The target is a bacterial transcriptional regulator of the AsnC family.

Target sequence: MTNKIDSYDHVLLAAIQDDARLSQSELGERANLSTAAVNRRLKQLAKDGVIERYTANINPKSLGYGLTIVAEVKAESERADLLDEMREGFRACRQIQQCYYVTGDCDFVLIFLVQDMDQYVELTRRLFHGNNNVKAFKTLVVMDRVKAGMHVPVDKSGERS

Starting nanobody, numbered sequentially along the chain: EVQLVESGGGVVQPGGSLRLSCAASGFTFSVYLMHWVRQAPGKGPEWVSSIFWDGKLILYADSVKGRFTISRDNSKNTLYLQMNSLRPEDTALYYCARTRFITIGNDGSFSLPDYSSQGTLVTVSS

In silico complex, binder last:
Amino acid sequence: MTNKIDSYDHVLLAAIQDDARLSQSELGERANLSTAAVNRRLKQLAKDGVIERYTANINPKSLGYGLTIVAEVKAESERADLLDEMREGFRACRQIQQCYYVTGDCDFVLIFLVQDMDQYVELTRRLFHGNNNVKAFKTLVVMDRVKAGMHVPVDKSGERS
Amino acid sequence: EVQLVESGGGVVQPGGSLRLSCAASGFTFSVYLMHWVRQAPGKGPEWVSSIFWDGKLILYADSVKGRFTISRDNSKNTLYLQMNSLRPEDTALYYCARTRFITIGNDGSFSLPDYSSQGTLVTVSS
């Protein structure tokens, strides 16, 4: 059975992703739906897991997180238990904003938000030097956060681009 | 061609000062991390200091903190090291190096970047 997201849903998703504070009346105007229809559709999208949650985007610099760092990590072994241990350590670290297991010349790509370089160095001691399955890591300090976010592209008509 | 040319070395008495320069050409200086590395006679190379592309983040080895000041002038493509309160153990050949990434050792120091310049000799002796 296929879960289809129709063109009305696409309008709602696009709008709410840009500004979750939009009223149901404003959303109805944009989607040509009654307020009741908007409410039902948003509830169904959340029930189906299309809308995972509502969150705010916080400016990291406003809270003293002045450094964004990309770490490329190479594992020594591809044994599932060792990789799972690495994943759990990365998942538990609050300073790791994103963690991806990737193809290519490294095994993990991590995005850190840290207050200063001393904080990052201490994290590398625990997360990398303190893990025998970490073969090597490379640290890339972000010069400019040109585009950072989790926005999903949504076409109004539901067509694939 | 990428070039890094150090200058400003010389002989100085303990407690004296020197200012080293590193002139860069052949690449976009303002997007690189810059580093000073030194090698004392008969010893391996030692990381001294690093400075980020915009000059805002600066790191020093513990052995030089409070005595050395790294700086850069992106309009002149030049890296500097002001060395004050020099000690005989600061005697070394000093190199500059560039990177687009860093490697951090277990002791919290930056791992040595690759370098290929000739360096400038600093001798601290009475």
């Amino acid at each position: 059975m296929t879960n289809k997201i129709d063109s009305y849903d696409h309008v709602l998703l696009a709008a709410i992703q840009d500004d979750a504070r939009l009223s149901q009346s404003e959303l109805g105007e944009r989607a040509n739906l009654s307020t009741a229809a908007v409410n039902r559709r948003l509830k169904q999208l959340a029930k189906d897991g299309v809308i995972e949650r509502y969150t705010a985007n916080i400016n990291p610099k406003s809270l003293g997180y002045g450094l964004t760092i990309v770490a490329e990590v190479k594992a020594e072994s591809e044994r599932a238990d060792l990789l799972d241990e690495m994943r759990e350590g990365f998942r538990a670290c609050r300073q790791i904003q994103q963690c991806y297991y990737v193809t290519g010349d490294c095994d993990f790509v991590l995005i850190f938000l840290v207050q200063d370089m001393d904080q990052y160095v201490e994290l590398t001691r625990r997360l990398f030097h303190g893990n025998n399955n970490v073969k090597a890591f490379k640290t890339l300090v972000v010069m400019d956060r040109v585009k950072a976010g989790m926005h999903v592209p949504v076409d109004k008509s539901g067509e694939r681009s | 061609e990428v070039q890094l040319v150090e200058s400003g070395g010389g002989v100085v008495q303990p407690g004296g000062s020197l200012r080293l320069s590193c002139a860069a050409s052949g690449f976009t200086f303002s997007v690189y991390l810059m580093h000073w590395v030194r090698q004392a006679p008969g010893k391996g190379p030692e990381w001294v200091s690093s400075i980020f592309w915009d000059g805002k983040l600066i790191l020093y080895a513990d052995s030089v903190k409070g005595r050395f000041t790294i700086s850069r002038d992106n309009s002149k493509n030049t890296l500097y090291l002001q060395m004050n309160s020099l000690r005989p153990e600061d005697t070394a050949l000093y190199y500059c190096a560039r990177t687009r990434f860093i490697t951090i050792g277990n002791d919290g120091s930056f791992s040595l970047p690759d370098y290929s310049s000739q360096g400038t000799l600093v001798t601290v002796s009475s």

All structures and binding changes described here are computed predictions, not measurements.

The first trial is R100K/G105L. Binder R100 grazes target L140 and M143, and G105 brushes target H129. With these edits, the binder is predicted to bind less strongly than the starting design, which remains the current lead. The variant cannot be placed reliably. Leucine may crowd a spot suited to glycine, but its effect cannot be separated from the lysine's.

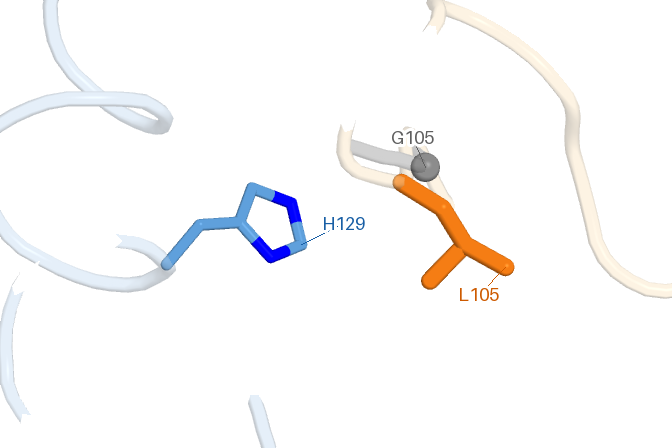
G105L near target H129, overlaid on the earlier pose, with the old side chain gray, the new one orange and the target blue. The close-ups each come from a single predicted structure, whose polar contacts are dashed; a bond that most other predictions lack is treated as absent in the text.

W53K/I102F changes the tryptophan lying against target V141, V142 and M143, and the isoleucine that meets target T139 through both packing and a backbone-to-backbone hydrogen bond. This variant is predicted to bind less avidly than the current lead. Its pose is uncertain, though lysine seems a poor substitute for a broad ring on a nonpolar patch.

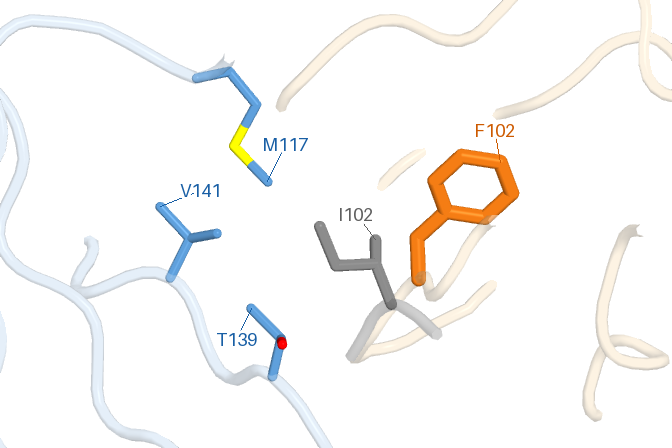
I102F overlaid on the earlier pose, with target M117, T139 and V141.

W53V/I102Y revisits the same contacts, with target V141 to M143 and with T139. My read is a probable loss in predicted affinity. No dependable pose emerges. Valine is nonpolar but may cover too little surface, while tyrosine may fit less neatly than isoleucine beside the target strand.

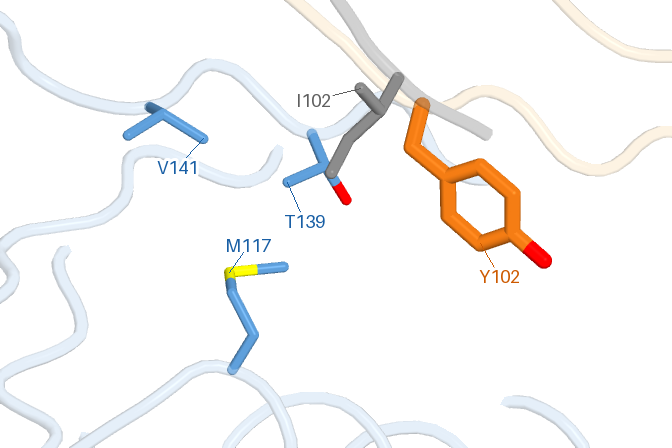
I102Y with target M117, T139 and V141.

In V31S/N106P, the outgoing valine rests on target M143 and the asparagine on target H129. The variant is predicted to be a better binder, and it becomes the current lead. S31 only skims M143, while P106 keeps the contact with H129. Proline restricts the backbone and may steady the binder's long loop, although either edit could account for the gain.

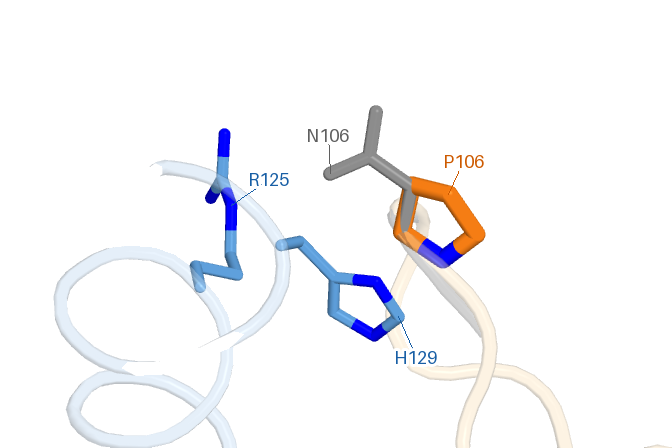
N106P with target R125 and H129.

W53L/F101W alters the ring covering target V141 to M143 and the phenylalanine leaning on target K138. Edited this way, the binder is expected to bind less strongly than the current lead. W101 still meets K138, but L53 packs only against M143, and binder F52 loses its contact with target M117. Reduced nonpolar coverage is a plausible cause.

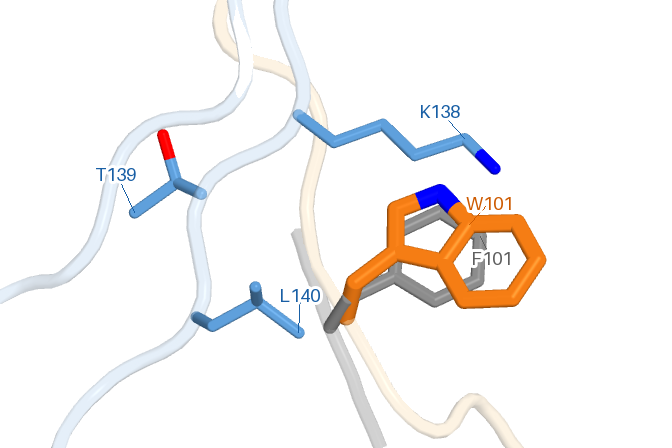
F101W with target K138, T139 and L140.

F101Q/P106N replaces the ring on target K138 and returns the proline on target H129 to asparagine. The variant is predicted to bind far less avidly than the current lead. Its placement is unresolved. Glutamine may cover the hydrocarbon stem of K138 poorly, and the loop may also loosen without proline.

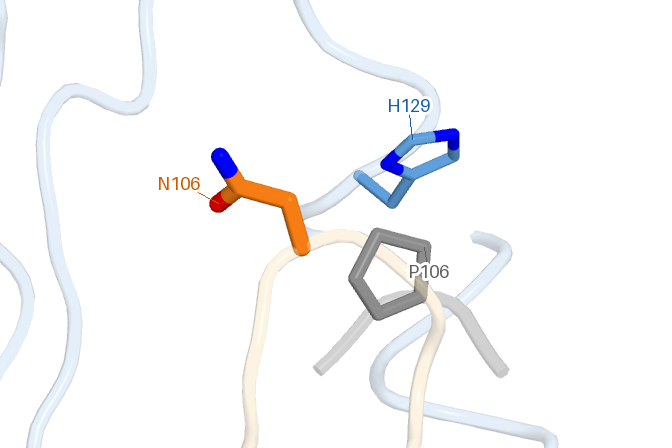
P106N beside target H129.

Next is I104E/G105A. Binder I104 sits among target Y120, V121 and F137 and makes a backbone hydrogen bond to target H129, which G105 lightly touches. I read this as a large loss in predicted affinity. There is no trustworthy pose to inspect, but burying a carboxylate among nonpolar groups is usually costly, and alanine could add strain.

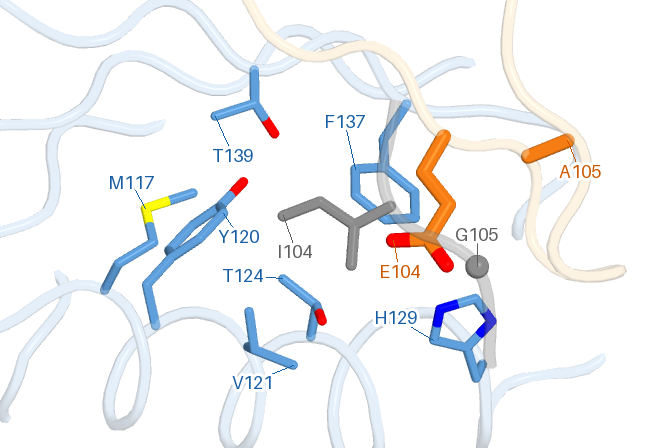
I104E/G105A with target residues including Y120, V121, H129 and F137.

F101A/I102T edits the neighbours that contact target K138 and T139. The predicted result is a much poorer binder than the current lead. No clear arrangement of the complex emerges. Threonine could in principle keep the backbone hydrogen bond, so I suspect the loss of nonpolar surface across the pair.

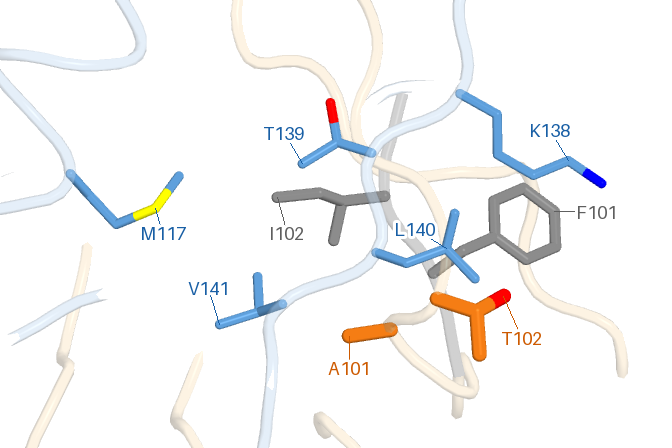
F101A/I102T overlaid on the earlier pose, with target M117 and K138 to V141.

S31N/L57I changes a serine that skims target M143 and a leucine resting on target L67. With these edits, the binder is predicted to bind more strongly, and it becomes the current lead, still carrying P106. N31 remains at the fringe of M143, whereas I57 reaches target M117 as well as L67. The repositioned branch may fit this nonpolar surface better, though the edit is not tested alone.

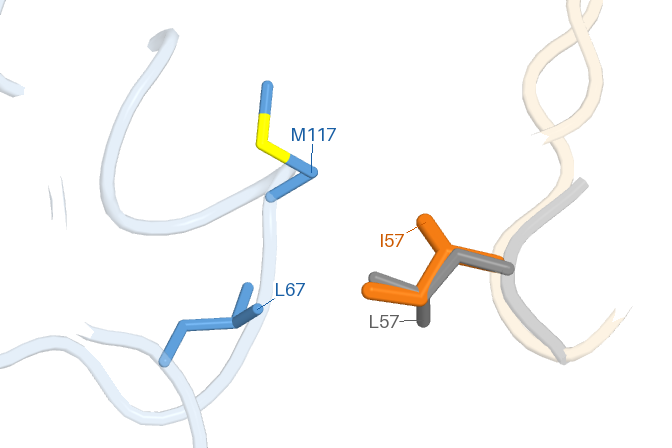
L57I with target L67 and M117.

W53Y/T103R involves the tryptophan over target V141 to M143 and a threonine in glancing contact with target F137. This variant is expected to bind far less avidly than the current lead. Y53 hydrogen bonds to the backbone of V142 and M143 but packs only against M143, which binder N31 now meets more fully. R103 bonds to the backbone of F137 while bringing its positive charge near target K138. Lost packing and repulsion probably outweigh the new bonds.

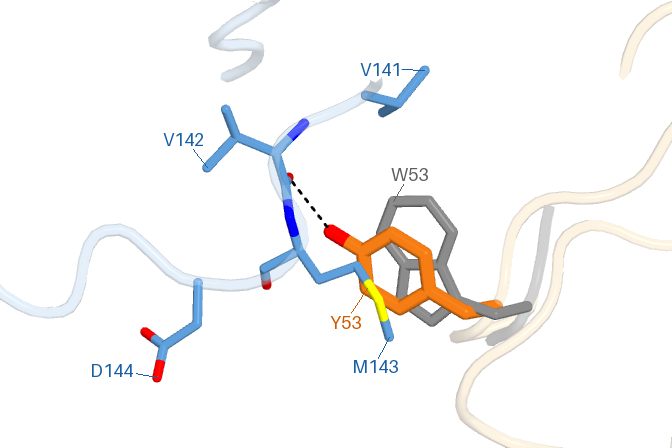
W53Y with target V141, V142, M143 and D144.

I102E/I104D replaces the isoleucines on target T139 and on target Y120, V121 and F137. My read is a steep drop in modelled affinity. The binder finds no convincing position. Two nearby acids would be expensive to strip of water here, and they may repel each other too.

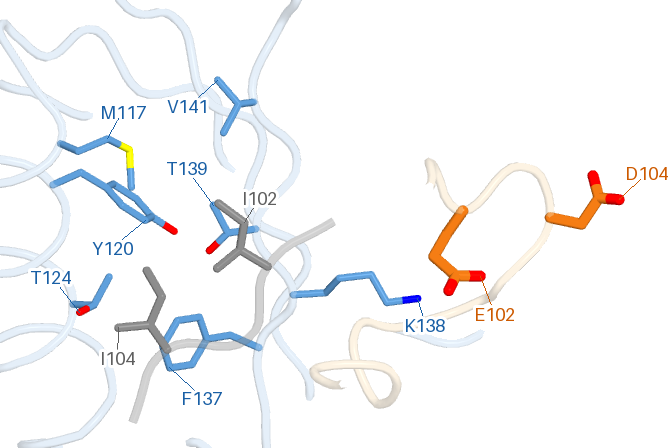
I102E/I104D overlaid on the earlier pose, with target residues including Y120, F137 and T139.

S30M/I104Y edits a serine at the edge of target M143 and the isoleucine among target Y120, V121 and F137. As modelled, it is likely a far poorer binder than the current lead. The new contacts cannot be assigned with confidence. Tyrosine may be too large for the space, which would mean shape matters at 104 as well as nonpolar character.

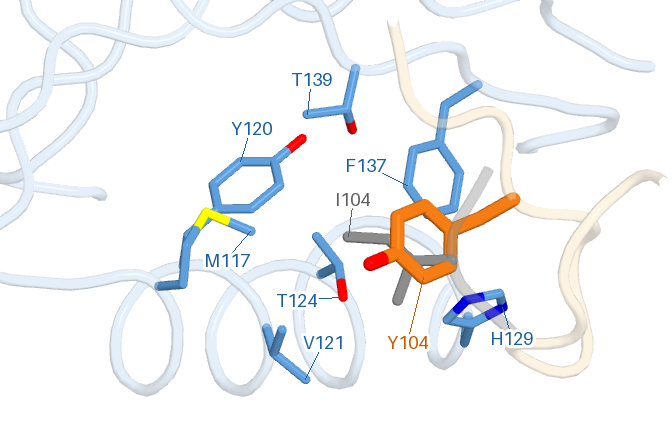
I104Y overlaid on the earlier pose, with target residues including Y120, V121 and F137.

F52V/F101Q exchanges two binder rings, one against target M117 and V141, the other against target K138. So edited, the binder is predicted to bind much less strongly than the current lead. No reliable complex results. Each edit removes aromatic surface, and either could be responsible.

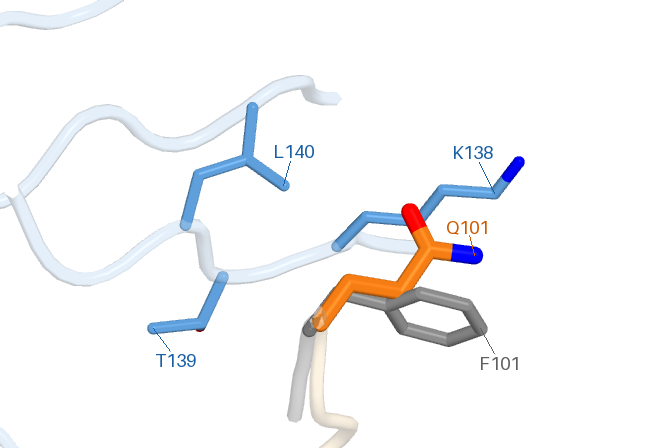
F101Q with target K138, T139 and L140.

F101M/G105I changes the ring on target K138 and a glycine whose backbone, in the current lead, hydrogen bonds to target H129. The variant is expected to bind far less avidly. M101 still lies against K138, but I105 lacks the hydrogen bond and only brushes H129. Glycine may allow a backbone shape that other residues resist, consistent with the leucine and alanine trials.

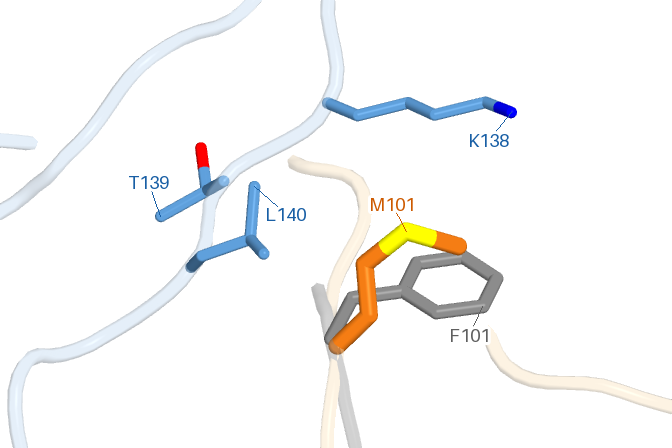
F101M with target K138, T139 and L140.

In N31Y/L59G, the asparagine just reaches target M143 and the leucine presses on target M117. I read this as a large loss in computed affinity. Y31 stays marginal, and G59 has no steady contact with the target. Binder F110 now meets M117, apparently without making up for the missing leucine.

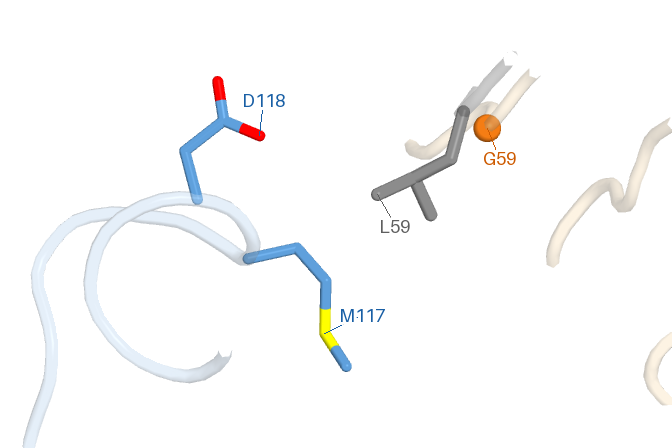
L59G with target M117 and D118.

N31D/W53S alters that same asparagine beside target M143 and the tryptophan spanning V141 to M143. The expected result is a much poorer binder than the current lead. Its pose is undetermined, but serine can offer little cover to this patch, and aspartate puts a charge next to it.

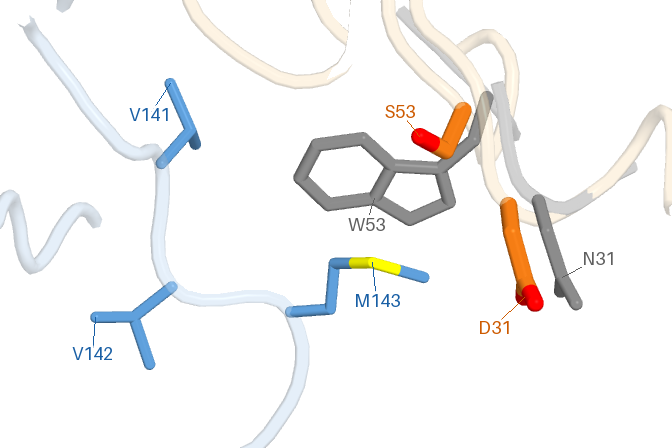
N31D/W53S with target V141, V142 and M143.

F101Q/I104Y combines edits at the contact with target K138 and at the cluster of target Y120, V121 and F137. With both, the binder is predicted to bind far less strongly than the current lead. Again the geometry is unclear. The result agrees with earlier variants carrying either edit, without showing which costs more.

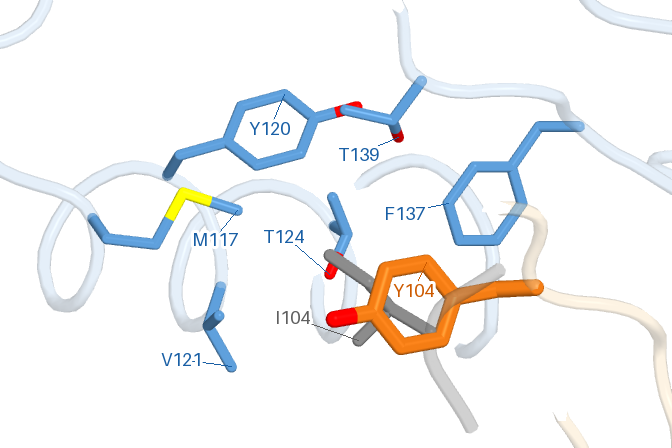
I104Y with target residues including Y120, V121, T124 and F137.

N31Y/R100W changes two peripheral residues: both graze target M143, and R100 also grazes target L140. This variant is predicted to bind less avidly than the current lead. Y31 keeps a faint contact with M143, and W100 only skims L140. These small contact changes do not explain the loss.

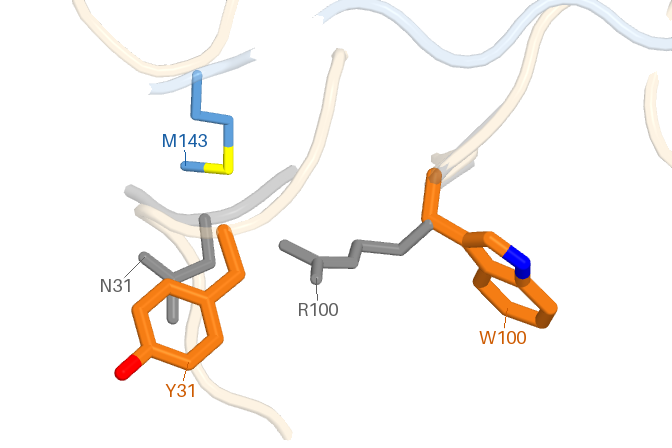
N31Y/R100W beside target M143.

The best design overall is the current lead, V31N/L57I/N106P relative to the start. It is predicted to bind far better than the starting nanobody, with moderate confidence in the modelled interface.

Final sequence: EVQLVESGGGVVQPGGSLRLSCAASGFTFSNYLMHWVRQAPGKGPEWVSSIFWDGKIILYADSVKGRFTISRDNSKNTLYLQMNSLRPEDTALYYCARTRFITIGPDGSFSLPDYSSQGTLVTVSS

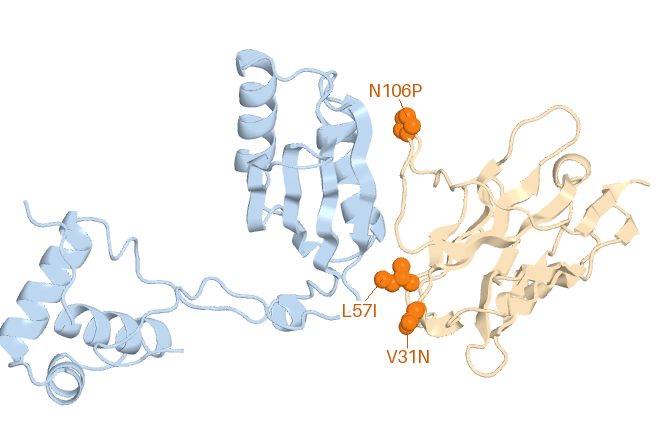
The final complex, with the target pale blue, the binder pale orange and side chains that differ from the start as orange spheres.

The predictions favor a binder that covers this target's nonpolar surfaces and pairs a loop backbone with its strand at T139. In that loop they favor phenylalanine at 101 against target K138, isoleucine at 102 on T139, and another compact, branched hydrocarbon, I104, among Y120, V121 and F137. The backbones of binder I104 and G105 bond to target H129, with P106 alongside. Elsewhere, the broad ring of binder W53 covers target V141 to M143, while the nonpolar F52, I57 and L59 gather around target M117, with F52 also reaching V141 and I57 reaching L67. Binder position 31 is peripheral and accommodates a small, neutral polar residue.

Because the edits come in pairs, each single-position preference is an inference. Taken together, the predictions argue against shrinking binder positions 52, 53 or 59, replacing F101 or R100, putting acids or aromatic rings at 102 or 104, adding a side chain at 105, or bringing positive charge near target K138.